The starting design is a 63-residue minibinder with three helices, set against a DUF1684 domain-containing protein from the TACK group. Its third helix makes most of the interface. Every structure and outcome here is computed, and none has been tested experimentally.

Target sequence: MSQRAENEITAIRGEKDAYFRDDPDSPIPADKRADFKGLKYYSPDPIYRVKSRLDRYDKPEPIMVTTSKRTTRAYLKHGMFTFQLHGAKLRLFVYKSAEDPFARSLFIPFSDETSGAQTYSAGRYLDLEEHGGDDFELDFNLPYNPYCAYNDQYTCPIPPRENKLPVKILAGEKNYK

Starting binder: MSDLDRELMRFAARIERLASRMPARHYRRLRRILRKAERTRDPRRKKRFLRLFRWKFARVFGR

Modelled complex:
Amino acid sequence: MSQRAENEITAIRGEKDAYFRDDPDSPIPADKRADFKGLKYYSPDPIYRVKSRLDRYDKPEPIMVTTSKRTTRAYLKHGMFTFQLHGAKLRLFVYKSAEDPFARSLFIPFSDETSGAQTYSAGRYLDLEEHGGDDFELDFNLPYNPYCAYNDQYTCPIPPRENKLPVKILAGEKNYK
Amino acid sequence: MSDLDRELMRFAARIERLASRMPARHYRRLRRILRKAERTRDPRRKKRFLRLFRWKFARVFGR
């Protein structure tokens, strides 16, 4: 089970490298693709897969999230997760796009004590999908960089301060280069 | 209907709701990927097309 899950993560990372290197829609600027050496990651670590129950808000309030270009993007503050990781009790809020409220996509922009050091300075993203229940797995081996990490033409939401984790998350995607 | 087919249908509906907010060329590329996912019967290939969709979709909205 855990070895199979680690193998799948590694295979998907290889597929993403091929997409970034070769696909015409790659976020890597065309003039920099010859220099692309692959995305960098922490090795998958099962300690960073945590179970948590989603505490949904009955009436999600809108929140305006600042972007990399000083604009705002509207989200709904859908709920929160509380979890333990390496002895620390942590919390992350989860959002849905206000422009697509019927989507089943759940969005967790976050930063942590690696941000600006080992990982991208403006934080990382974790995606989840609704499945009809409240029990989720938060797999911190899956966070990825905003496309702004590769190309400043993009406009990317910046993690709200409420989603700054006071610990190092030594898993997922590292700084590009 | 499989979980993958339900996910494909959700993605199709999503890009229709957002079509006016993206360049036509991006909409056409996203639709093309979903058509490929619809035509394949192999669940592994279908998952791969849906991952490709997510990566291309993120290009439009800067995730």
């Amino acid at each position: 089970m855990s070895q199979r899950a680690e193998n799948e993560i590694t295979a998907i990372r290889g597929e993403k490298d091929a997409y970034f290197r070769d696909d015409p829609d790659s976020p890597i600027p065309a003039d920099k693709r010859a220099d692309f050496k692959g995305l960098k990651y922490y090795s998958p670590d099962p300690i960073y897969r945590v179970k948590s129950r989603l505490d949904r808000y009955d009436k999600p309030e809108p929140i305006m999230v600042t972007t990399s270009k000083r604009t705002t993007r509207a989200y709904l503050k859908h709920g929160m997760f509380t979890f333990q990781l390496h002895g620390a009790k942590l919390r992350l809020f989860v959002y849905k796009s206000a422009e697509d409220p019927f989507a089943r996509s759940l969005f967790i922009p976050f930063s942590d004590e690696t941000s600006g050091a080992q990982t991208y300075s403006a934080g990382r993203y974790l995606d989840l999908e609704e499945h009809g229940g409240d029990d989720f797995e938060l797999d911190f081996n899956l966070p990825y960089n905003p496309y702004c990490a590769y190309n400043d033409q993009y406009t990317c939401p910046i993690p709200p301060r409420e989603n700054k984790l006071p610990v190092k998350i030594l898993a997922g995607e590292k700084n590009y280069k | 209907m499989s979980d993958l087919d339900r996910e494909l249908m959700r993605f199709a509906a999503r890009i229709e709701r957002l079509a006016s907010r993206m360049p036509a060329r991006h909409y056409r590329r996203l639709r093309r990927i979903l058509r490929k996912a619809e035509r394949t019967r192999d669940p592994r290939r279908k998952k791969r097309f849906l991952r490709l969709f997510r990566w291309k979709f993120a290009r439009v909205f800067g995730r």

Along that helix, binder W55 lies against target E15, K16 and Y19, while binder R51, K56 and R59 pair with acidic side chains. The binder's terminal R63 rests on target F107 and Y125 and pairs with D127. From the first helix, binder R14 and R17 reach a target loop at D100.

## Round 1: R51→N

I'd call R51→N a heavy loser for predicted binding. Binder R51 lies against target I12 and forms a salt bridge with E15. Asparagine is short and neutral, so it probably can do neither job, although the variant cannot be placed reliably enough to tell.

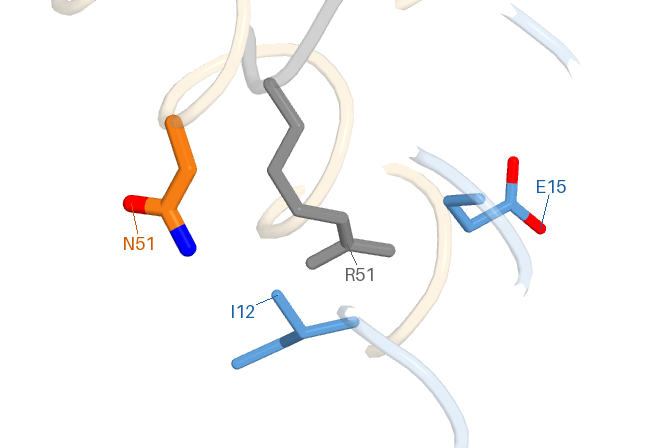
R51→N beside target I12 and E15, with the old side chain gray, the new one orange and target residues blue. Only one of the repeated predictions is pictured each time, with dashes for its possible hydrogen bonds; some don't hold up in repeat predictions, and the text doesn't count them.

## Round 2: K56→Y

Next to the parent sequence, still the starting design, the K56→Y variant is predicted to bind far worse. Binder K56 leans on target Y19 and pairs with D23 and D25. Tyrosine leaves the binding mode uncertain; I suspect that acidic loop needs a positive partner.

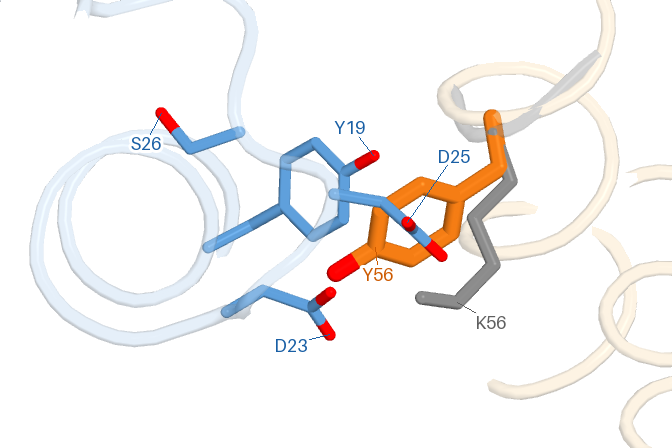
K56→Y laid onto the earlier design's pose, with target Y19, D23, D25 and S26.

## Round 3: L52→Y

Once L52→Y is introduced, the design is expected to be a much weaker binder. Both side chains contact target Y19, but binder R59 loses its salt bridge to target D25, and binder R63 its backbone hydrogen bond to target Y147. The larger ring may shift how the helix sits.

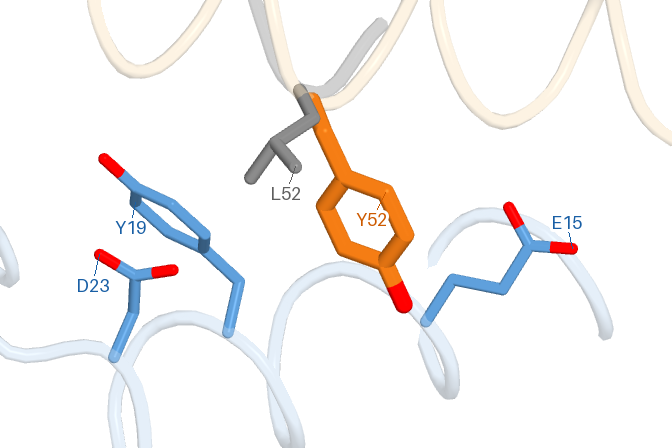
L52→Y with target E15, Y19 and D23.

## Round 4: K56→N

With the parent sequence as the baseline, K56→N sharply lowers predicted affinity, and no dependable pose emerges. A small polar side chain fares as poorly as the aromatic one, suggesting that polarity cannot replace lysine's charge and reach toward target D23 and D25.

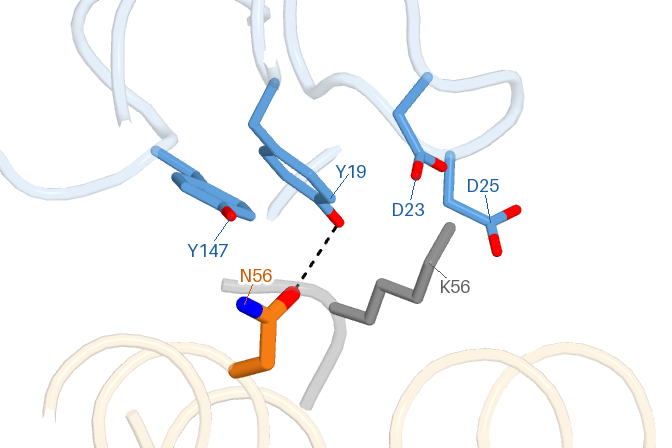
K56→N with target Y19, D23, D25 and Y147.

## Round 5: F61→Q

I'd call F61→Q a winner for predicted binding, and the variant becomes the parent sequence. Binder F61 has a backbone hydrogen bond to target R73, which Q61 only grazes. Elsewhere, binder R14 gains contact with target A103, while binder R59 stops packing against target D25. These small shifts don't clearly explain the gain.

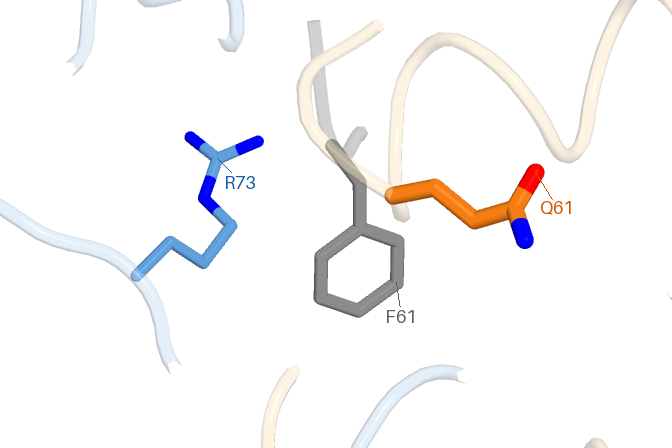
F61→Q beside target R73.

## Round 6: A58→R

Compared with the parent sequence, the A58→R variant is modelled to bind better, so it is carried forward. Alanine touches only target Y147. Arginine extends across both Y144 and Y147 and forms a salt bridge with target D127, though it also approaches the positive target K16. Either the added packing or the charge pairing could be responsible.

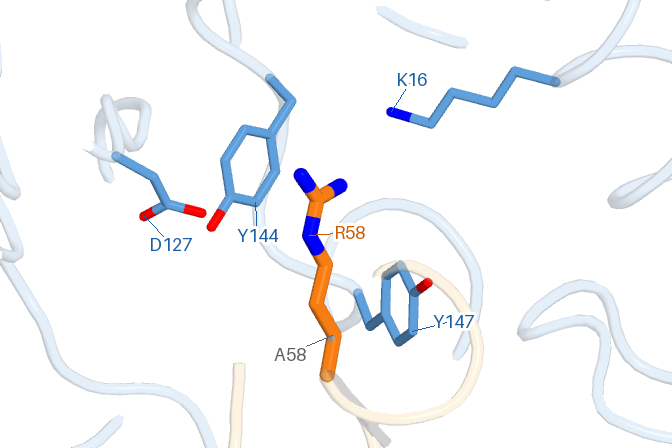
A58→R among target K16, D127, Y144 and Y147.

## Round 7: E7→R

With E7→R in place, the binder is predicted to be neither tighter nor weaker, and E7 stays. The replacement turns a like-charge encounter with target E129 into a salt bridge. That looks attractive, but charge pairs compete with water and can yield little net benefit, which may be the case here.

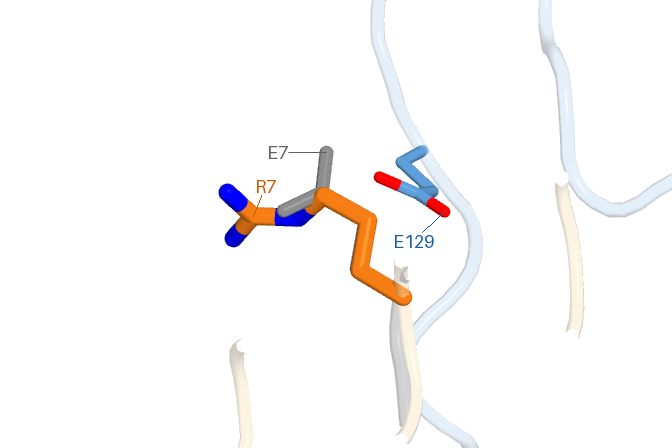
E7→R beside target E129.

## Round 8: K56→F

Relative to the parent sequence, K56→F greatly lowers computed affinity. Phenylalanine could in principle pack against target Y19 as lysine does, but it has no charge to offer D23 and D25. The variant finds no convincing placement, again pointing to those salt bridges.

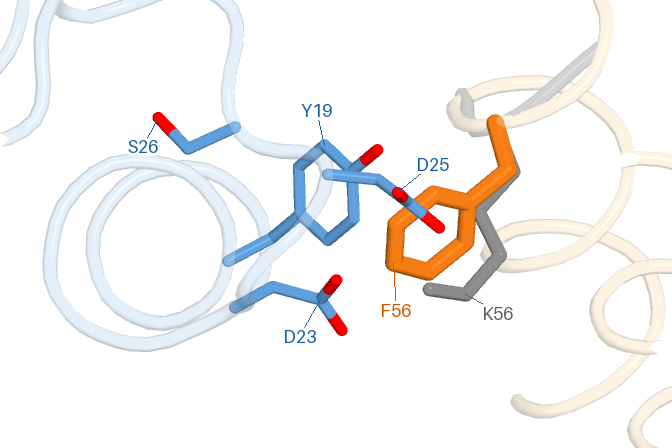
K56→F superimposed on the earlier design's pose, with target Y19, D23, D25 and S26.

## Round 9: R58→Y

I'd count R58→Y a loser for modelled binding. Tyrosine keeps the packing against target Y144 and Y147, and trades the salt bridge to D127 for hydrogen bonds to D127 and Y144. Those contacts look reasonable and don't settle the cause; perhaps a rigid ring fits less comfortably than a flexible chain.

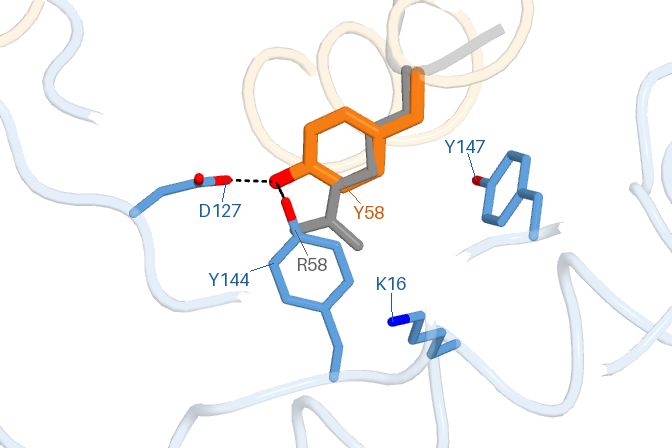
R58→Y among target K16, D127, Y144 and Y147.

## Round 10: K56→R

Next to the parent sequence, the K56→R variant is predicted to bind about equally well. Arginine preserves the contact with target Y19 and the salt bridges to D23 and D25, and adds packing against D25. Given the large losses with neutral residues, positive charge appears to be what matters. The parent sequence keeps lysine.

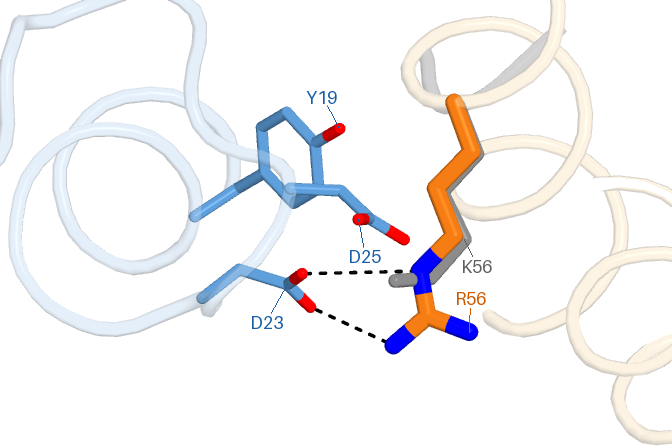
K56→R with target Y19, D23 and D25.

## Round 11: R17→K

Once R17→K is introduced, expected binding is essentially unchanged, and the replacement is not kept. Lysine maintains the salt bridge to target D100. Nearby, binder R14 loses its contact with target A103 and its hydrogen bond to S105, which suggests that neither contributes much.

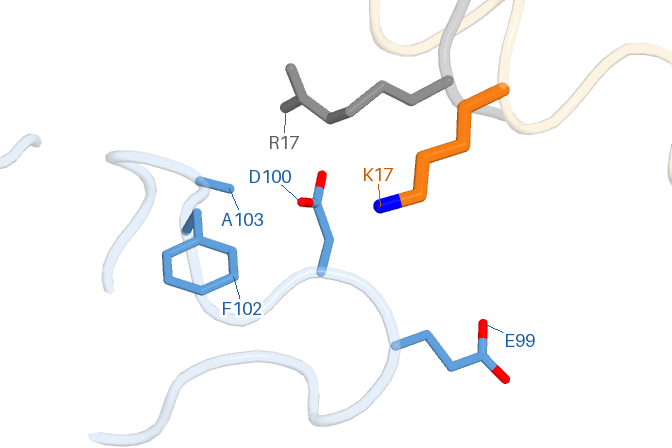
R17→K with target E99, D100, F102 and A103.

## Round 12: R58→I

R58→I keeps predicted affinity at about the level of the parent sequence. Isoleucine still packs against target Y144 and Y147, while giving up both the salt bridge to D127 and the like-charge approach to K16. Packing may be the main advantage over alanine, with arginine's attraction and repulsion roughly cancelling.

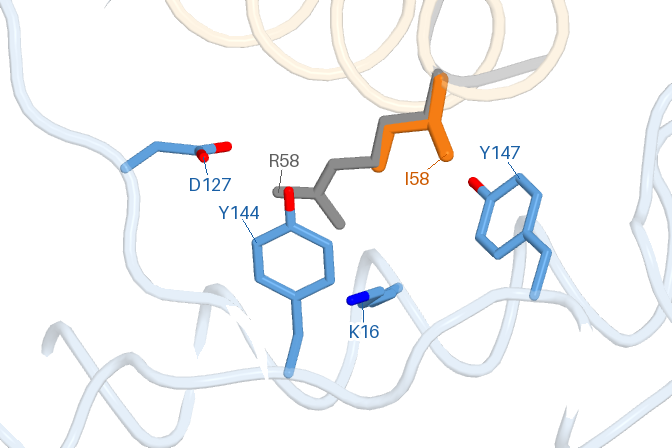
R58→I among target K16, D127, Y144 and Y147.

## Round 13: R58→L

I'd call R58→L neutral for predicted binding. Leucine also covers target Y144 and Y147 without pairing with D127. Since differently branched aliphatic chains both match arginine, the site seems to reward nonpolar contact without demanding one exact shape. The parent sequence retains R58.

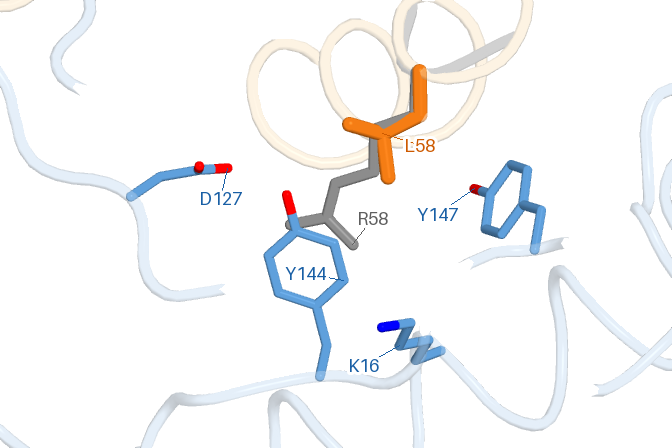
R58→L among target K16, D127, Y144 and Y147.

## Round 14: F49→Y

Beside the parent sequence, the F49→Y variant is computed to bind about as well, and it is not adopted. Although this position is on the binder's third helix, neither ring makes lasting contact with the target, so the added hydroxyl presumably has nothing there to engage.

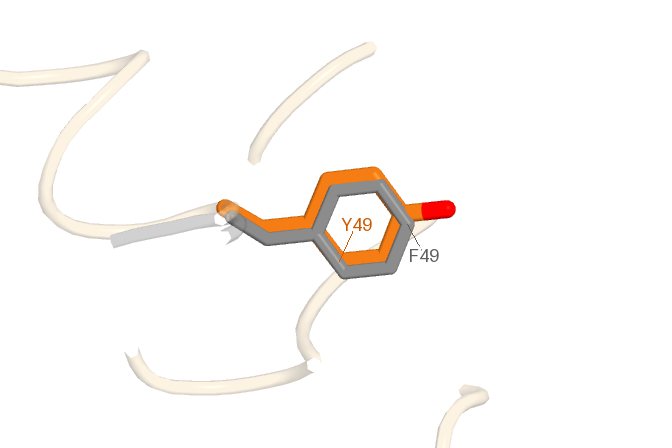
F49→Y, with no target residue near enough to be drawn.

## Round 15: R59→L

Once R59→L is introduced, the design is predicted to bind more tightly, and it becomes the parent sequence. Binder R59 pairs with target D25 and lies against Y154. Leucine gives up the salt bridge and nestles against D25, Y147 and Y154. Broader packing probably outweighs the lost charge, especially as binder R29 and K56 still pair with target D25.

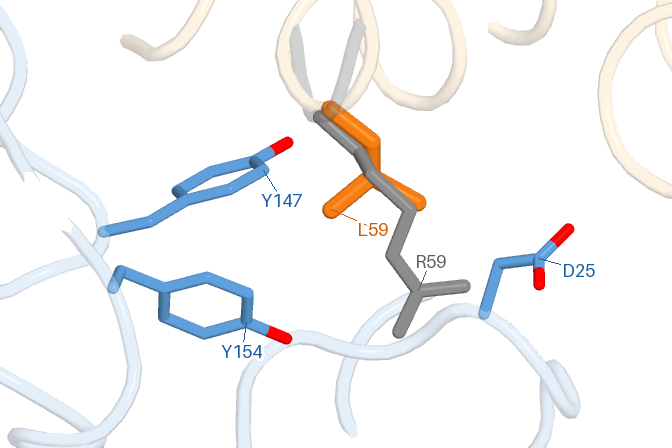
R59→L with target D25, Y147 and Y154.

## Round 16: R21→L

Against the new parent sequence, R21→L leaves modelled affinity at baseline, so R21 stays. This binder loop residue pairs with target E99 in the starting design, but by now only brushes it. Leucine does the same, so there seems little to gain or lose.

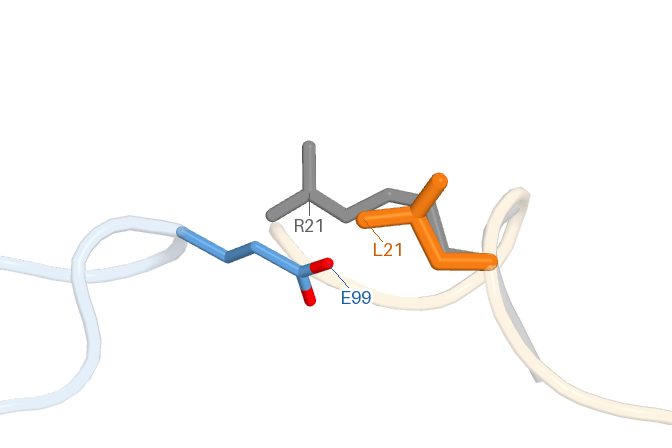
R21→L beside target E99.

## Round 17: R58→E

I'd call R58→E a loser for predicted binding. Glutamate still contacts target Y144 and Y147, but puts a negative charge beside D127, where arginine forms a salt bridge. Binder L59 also loses contact with target D25, while binder K47 gains a salt bridge to target E8. Because uncharged isoleucine and leucine are tolerated, repulsion is a likelier cause than the missing salt bridge alone.

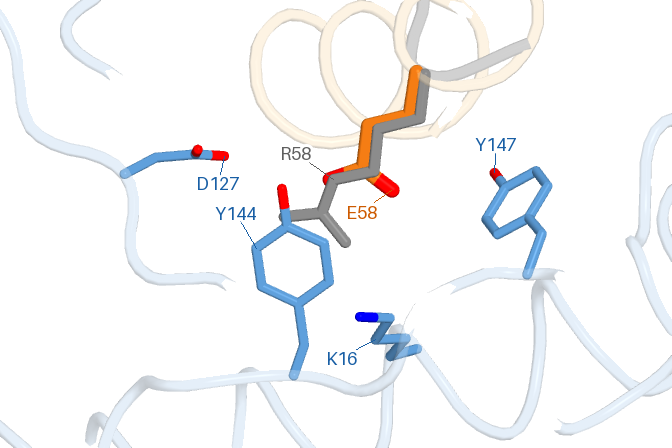
R58→E among target K16, D127, Y144 and Y147.

## The final design

The best design carries F61→Q/A58→R/R59→L. It is predicted to bind far better than the starting design, and its interface is modelled with confidence.

Final binder: MSDLDRELMRFAARIERLASRMPARHYRRLRRILRKAERTRDPRRKKRFLRLFRWKFRLVQGR

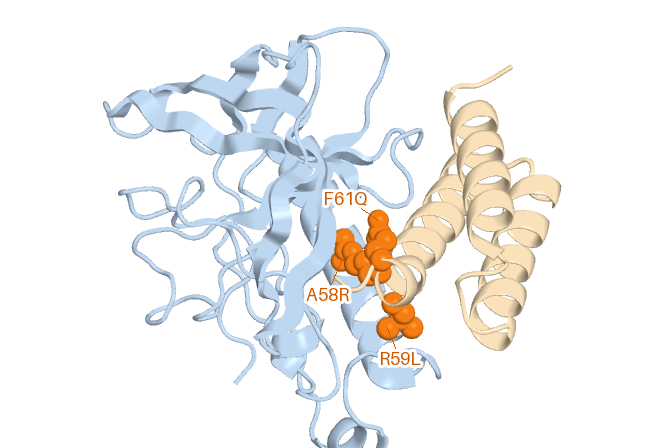
The whole final complex, with the target pale blue, the binder pale orange and the side chains changed by F61→Q/A58→R/R59→L as orange spheres.

## What this target wants

The predictions favor a third helix that presents positive charge to the target's acidic residues and nonpolar surface to its tyrosines. Binder position 56 needs lysine or arginine facing target D23 and D25; tyrosine, phenylalanine and asparagine all cost heavily. Binder R51 is best kept against target I12 and E15, and binder L52 against target Y19, although each is compared with only one alternative. Binder W55 and R63 are well engaged in both the starting and final designs, but their importance is untested.

At binder position 58, the predictions favor arginine, isoleucine or leucine against target Y144 and Y147, and disfavor alanine, tyrosine and glutamate. They prefer leucine to arginine at 59, against target Y147 and Y154, and glutamine to phenylalanine at 61, for unclear reasons. The replacements at binder positions 7, 17, 21 and 49 make little difference. Above all, avoid treating every salt bridge as equally valuable: those at binder 51 and 56 look worth protecting, whereas at 58 and 59 aliphatic packing is predicted to serve as well or better.